The target was CpdA, a 3',5'-cyclic adenosine monophosphate phosphodiesterase from Alphaproteobacteria. Its binding site consisted mostly of loops rich in aromatic side chains, together with a short, largely hydrophobic helical stretch.

Target sequence: MTTIIHLSDVHFGDADATRLVAALEAIKALEPDCLVLTGDLTQQGKAQEFADAVRWLAQLDLPIVGCPGNHDTPMFNLPARLFRPFGRFEALGMRSAWQSSDGWVEVIAATTALGTQWTFDWSQGDYGQASVRQALDNLAQSTAKIRLLAVHHPPETPPGAYVKSNPRGLLQFNQWLAQTCRPDLLLCGHVHGYFDFSAAATQGLRVLTVPSLASRRERGAGSGFAVIRLKHGDHAIRPEMHRFSEGHYRPS

Starting minibinder, 67 residues: GLRLRLLATRRMKFGANVKVFEILNPGDLEYQYAVFVFFDGRVYSFGPEDRETLKEYLKYLKRESVN

Here is the predicted structure of the unmutated complex.
């Protein structure tokens, strides 16, 4: 049995301290094998926000696979934003890949976020980036039977989501899927809500998004994370939603 | 057509020129403000999400600009 925690959109700088403590306790009690972070770890990409995030993550003592989100670029350091938008995130040294000890599952993270754009939708992602192709190449060569791709942006707006997702690069991504492999599940954040759906824009890839872990701005979805339990020999993926309610994160 | 109102123009110490606008007719756009950065013959853009962030960003630009 492999237990993976999928969490996202923590937004250090805006996160509720009580929820962060409760999340730490709940995640530790689950004794997971790996944590997957799908971006927006920080609110404004400040050095102090990353420092606070490191202190919190270090308490988990787990392998962490992560990718950056739109908020993980420095708002208040323009040269860094232009030339090294994710330099502070990369300095955290998160894993880009993890495989379970039984070899059944592999998770690979890739970057869809951008530091700047030429368009007016600055939260928009781009699936046509080199890291996405590299992640698909690596998943195609994996011996794992369950292959997970973790990115910040869902490939389309989930049905019923308040926050939109309309990333660029999906034509290229679909061509790469045909040339490499199709992940069994795409793990995402960005929309601050729990959605488990088949994305038409990717010809039916299954997508899981989760709420923000602890942001004070819940956007109506509450705070939460997902637990994904994978049994060797079983191809079914059944995420369990844990939500903050009455001081604790628990199954909902 | 987007309609823009100029909020600030700054020459940054590192050599970029920056213009900040309010988007008067944003429609479905997530952001109501635009930052355009002109550097080395290229144009880059992004925007603060809300008015509180805009105010802090304008203070940042003033601190890092050439008087």

At the start, binder strand 4 paired with the backbone of target Gln117, helix 1 lay against target Phe76, and several side chains gathered around target Leu78, Phe120 and Trp122. All structures and outcomes here were predicted by computer, not measured in a laboratory. Each variant was compared with the parent sequence, meaning the best design up to that point.

## Variant 1

With L2F and F39Y, the modelled interface improved. Binder loop position 2 still rested on target Phe120, now through an aromatic ring, while position 39 in strand 3 gained a hydroxyl and stayed against target Phe83. These unchanged partners did not explain the gain. Both changes were carried forward.

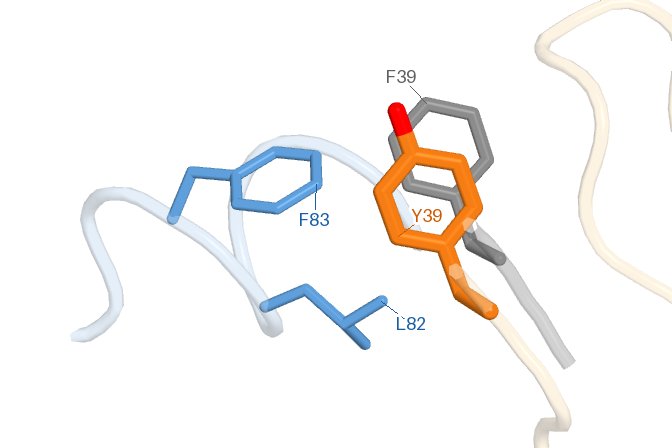
F39Y beside target Leu82 and Phe83, with the old side chain gray, the new one orange and target residues blue. Throughout, dashed lines are the polar contacts of just the one model drawn; only those that persist from model to model count as bonds in the text.

## Variant 2

L4F, F14R and L29Q made the modelled interface deteriorate sharply. Binder Phe14 had reached from a loop to target Leu78, Pro79, Leu82 and Phe83, whereas arginine only grazed Pro79. Binder positions 4 and 29 both kept target Phe120. Placing a charge at a hydrophobic patch was the likeliest cost, and the parent sequence stood.

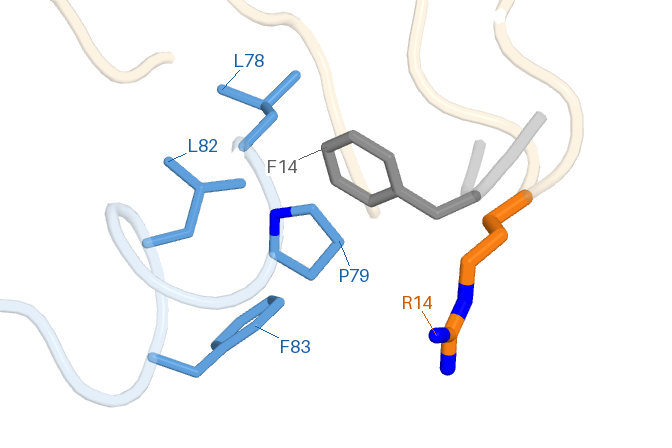
F14R beside target Leu78, Pro79, Leu82 and Phe83.

## Variant 3

After A34Y, F46W and T53W, the modelled interface deteriorated severely, and the binder could no longer be placed reliably. In the parent sequence, Ala34 on strand 3 met target Trp122, Phe46 on strand 4 sat among target Met75, Leu78, Arg81, Thr116 and Trp122, and Thr53 on helix 1 hydrogen-bonded to target Gln44. Enlarging all three probably overcrowded the interface.

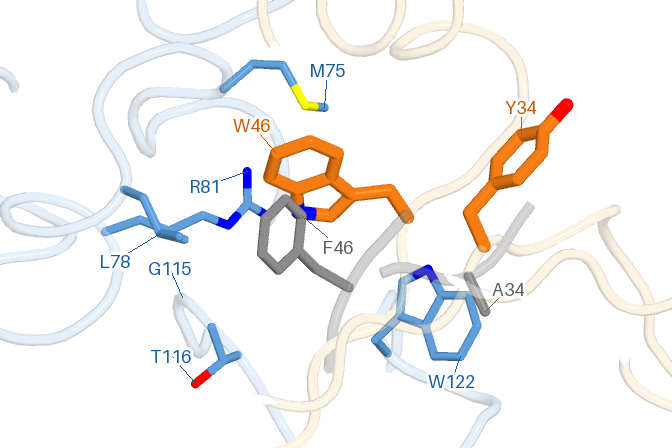
F46W and A34Y, laid onto the parent's pose, near target Met75, Leu78, Arg81 and Trp122.

## Variant 4

Y33H and E56G also caused a severe deterioration, leaving the binder's modelled position uncertain. Binder Tyr33 in strand 3 had only brushed target Trp122, but Glu56 had formed a salt bridge with target Lys46 and leaned on target Phe76. Glycine could supply neither contact and may also have destabilized helix 1.

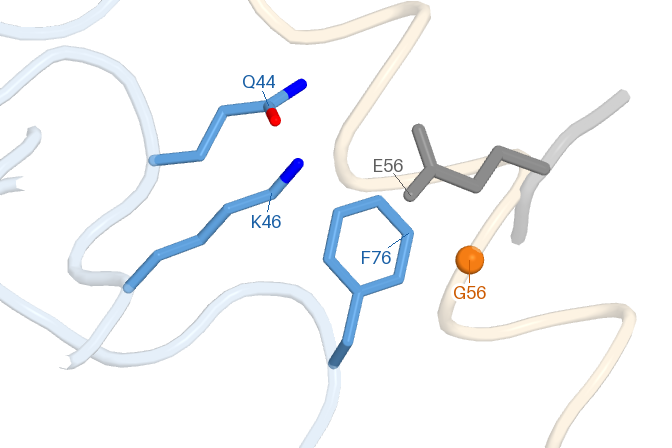
E56G, laid onto the parent's pose, near target Gln44, Lys46 and Phe76.

## Variant 5

F14M and F46Y came next, and the modelled interface deteriorated greatly. Binder Met14 kept most of the hydrophobic patch but lost target Phe83. Binder Tyr46 retained its partners, although its hydroxyl may have been awkward to bury among them. Elsewhere, binder Tyr60 lost its packing against target Leu78, while Tyr39 gained target Leu82.

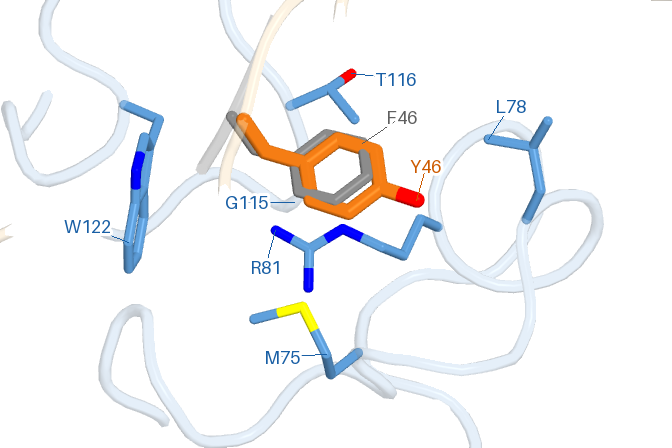
F46Y among target Met75, Leu78, Arg81, Thr116 and Trp122.

## Variant 6

Together, F2L, S45T and P48I improved the modelled interface. In strand 4, binder Thr45 preserved serine's hydrogen bonds to the backbone of target Gln117 and Thr119, and added packing and a hydrogen bond with target Trp122. The restored binder Leu2 still met target Phe120, and Ile48, like proline, hardly reached target Met75.

Threonine suits strands and offers an extra methyl group, so it plausibly helped, though it was not tested alone. All three changes entered the parent sequence, despite lost contacts between binder Leu29, Phe46 and Glu49 and target Phe120, Trp122 and Gln43, respectively.

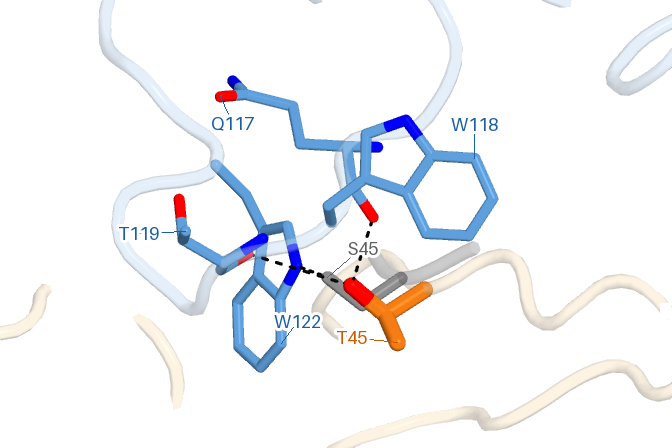
S45T beside target Gln117, Trp118, Thr119 and Trp122.

## Variant 7

The combination of Y39R, V43G and E49T made the modelled interface deteriorate markedly. Binder loop residue Glu49 had hydrogen-bonded to target His71 and paired with target Arg217; the shorter, neutral threonine did neither. Binder Arg39 still touched target Phe83. Gly43 may have loosened binder strand 4, where Thr45 lost a hydrogen bond to target Gln117.

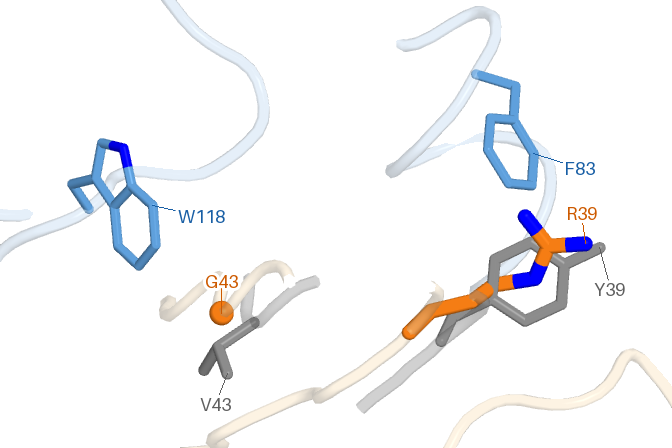
Y39R and V43G near target Phe83 and Trp118.

## Variant 8

E30Q and Y39F left the modelled interface essentially unchanged, so neither was adopted. Binder loop position 30 remained peripheral, skimming target Val163 and now also Ser123 and Arg219. Binder Phe39 met target Phe83 as tyrosine had, suggesting that the hydroxyl mattered little here.

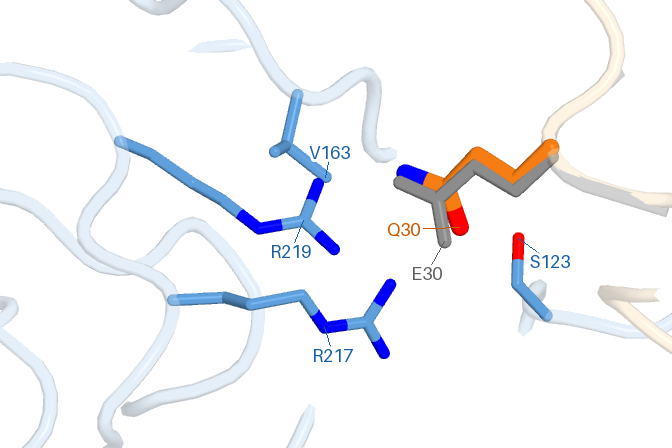
E30Q near target Ser123, Val163, Arg217 and Arg219.

## Variant 9

With V43A and Y60K, the modelled interface deteriorated. On binder helix 1, Tyr60 had covered target Phe76, Asn77 and Leu78 and hydrogen-bonded to the Leu78 backbone. Lysine engaged only Phe76, through packing and a bond to its backbone. Binder Ala43 settled against target Trp118, but that apparently could not offset losing the broad ring.

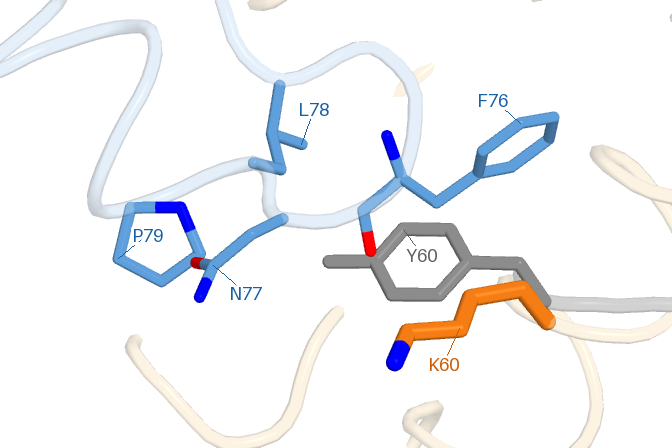
Y60K beside target Phe76, Asn77, Leu78 and Pro79.

## Variant 10

L29F and Y60F likewise made the modelled interface deteriorate. Binder Phe29 gained packing against target Phe120 and Trp122. Binder Phe60, however, lost both the hydrogen bond and the packing with target Leu78, suggesting that tyrosine's hydroxyl had helped anchor the ring.

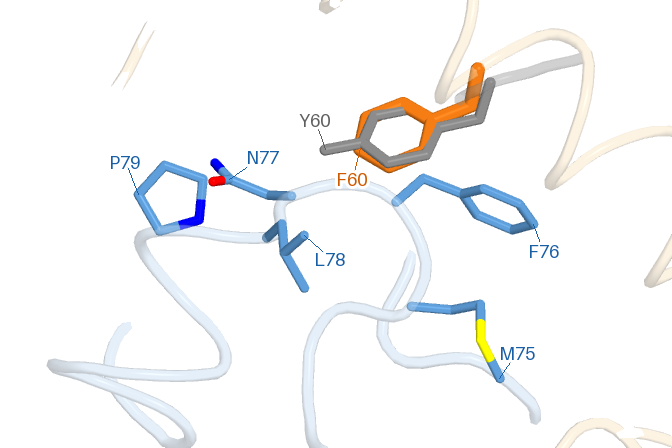
Y60F beside target Phe76, Asn77 and Leu78.

## Variant 11

When L29W, A34S and F46Y were combined, the modelled interface deteriorated. Binder Trp29 lay against target Phe120 and Trp122, Ser34 kept target Trp122, and Tyr46 added target Thr116. The contacts alone did not explain the decline, though burying new hydroxyls may have carried a cost.

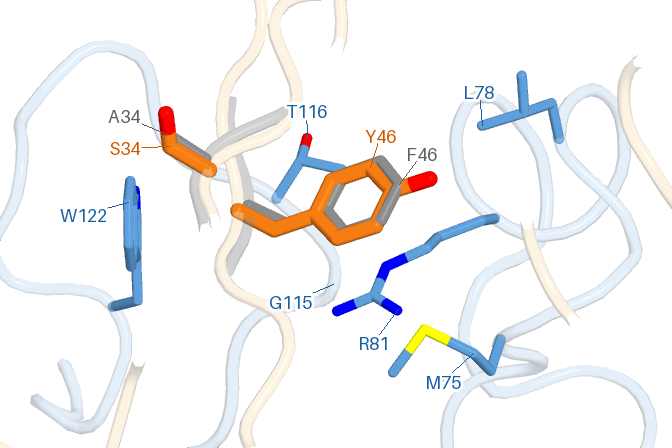
F46Y and A34S near target Leu78, Arg81, Thr116 and Trp122.

## Variant 12

Q32L, E52D and Y57F improved the modelled interface and joined the parent sequence. Binder positions 32 in strand 3 and 52 in helix 1 made no lasting target contact before or after. Helix position 57 kept target Phe76 and exchanged target Met75 for Leu78, while binder Phe46 and Ile48 closed onto Met75. Binder Phe14 lost target Leu82. Removing the hydroxyl may have let this hydrophobic cluster settle, though the other changes could have helped indirectly.

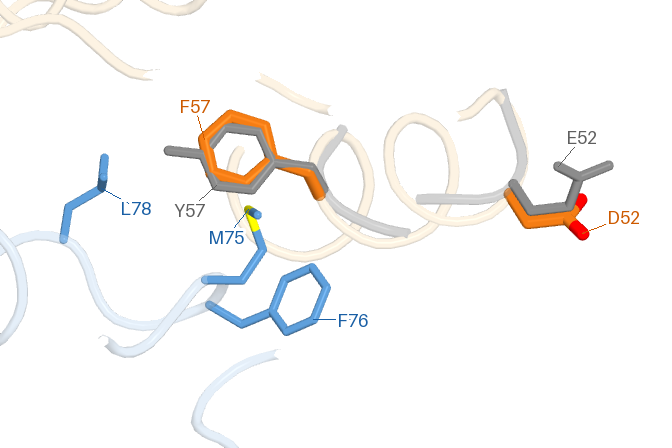
Y57F and E52D with target Met75, Phe76 and Leu78.

## Variant 13

Following T45H, F46W and E56W, the modelled interface deteriorated steeply. Binder His45 kept the backbone pairing with target Gln117 but lost threonine's side-chain hydrogen bonds to that residue and target Trp122. Binder Trp46 traded target Met75 for Thr116, and Trp56 gave up the salt bridge to target Lys46. Bulk seemed a poor substitute for well-placed polar groups.

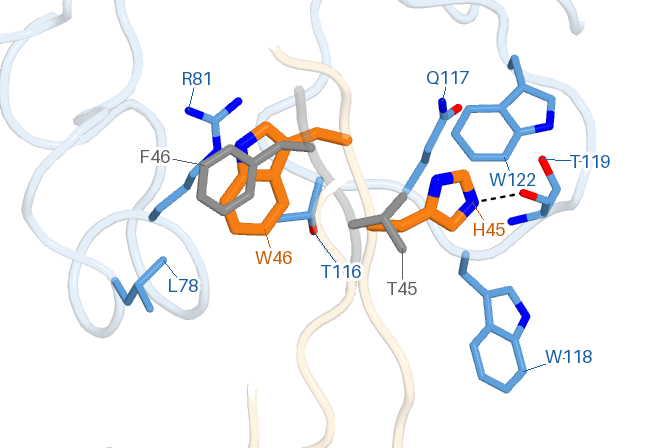
T45H and F46W near target Leu78, Arg81, Gln117 and Trp122.

## Variant 14

V37A, Y39N and F46Q brought a large deterioration in the modelled interface. On binder strand 3, Ala37 no longer reached target Leu78 and Leu82, and Asn39 retained only a glancing contact with target Phe83. Binder Gln46 gained a hydrogen bond to target Arg81 but lost Leu78. That bond probably could not repay so much lost hydrophobic packing.

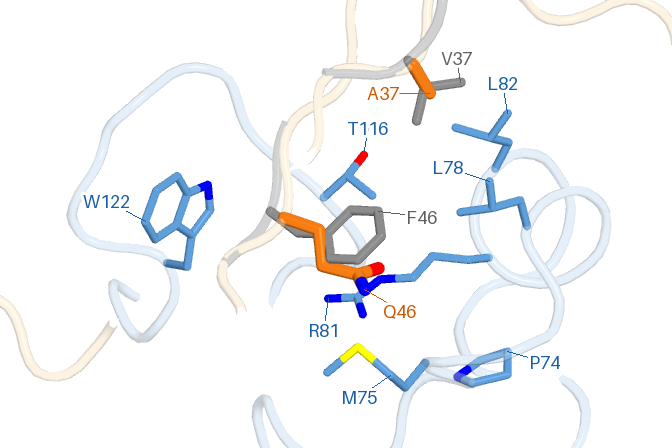
F46Q and V37A near target Met75, Leu78, Arg81 and Leu82.

## Variant 15

With Y33R, Y44F and F46Y, the modelled interface deteriorated substantially. Binder position 33 stayed marginal, Phe44 in strand 4 kept target Leu82 and Thr116, and Tyr46 swapped target Met75 for Trp122. Binder Tyr31 also lost its hydrogen bond to the backbone of target Ser123. These modest shifts did not fully explain the drop, although every variant containing F46Y had fared poorly.

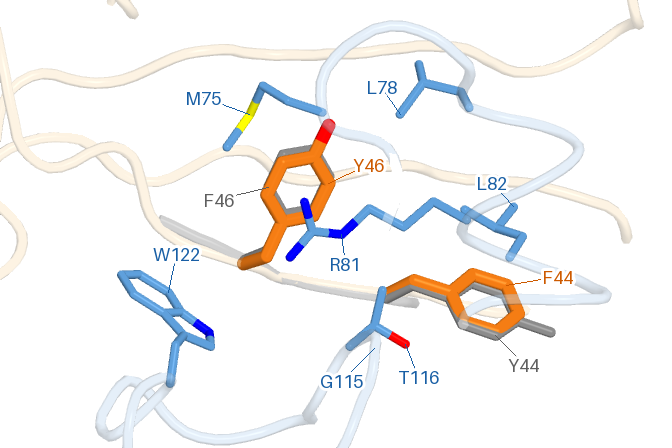
F46Y and Y44F near target Met75, Leu82, Thr116 and Trp122.

## The resulting design

Variant 12 was the best overall, and its confidently modelled interface had improved greatly over the start. It carried Q32L, F39Y, S45T, P48I, E52D and Y57F.

Final sequence: GLRLRLLATRRMKFGANVKVFEILNPGDLEYLYAVFVFYDGRVYTFGIEDRDTLKEFLKYLKRESVN

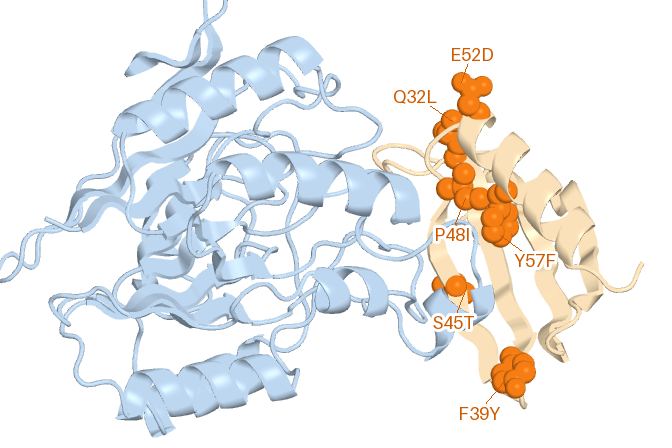
The final complex, with the target pale blue, the binder pale orange and side chains that differ from the start as orange spheres.

The predictions favored a hydrophobic binder face over target Met75, Phe76, Leu78, Leu82 and Phe83: phenylalanine at 14, 46 and 57, valine at 37, and either tyrosine or phenylalanine at 39. Around it, they favored specific polar anchors, with binder Thr45 bonding to target Gln117 and Trp122, Glu49 to target His71 and Arg217, Glu56 to target Lys46, and Tyr60 to the backbone of target Leu78.

Because changes always came in groups, each preference remained an inference. The predictions disfavored variants that removed those anchors, put charged or polar side chains on the hydrophobic face, or replaced the small binder Ala34. Most consistently, they favored keeping binder Phe46, since every variant with a larger or more polar residue there deteriorated.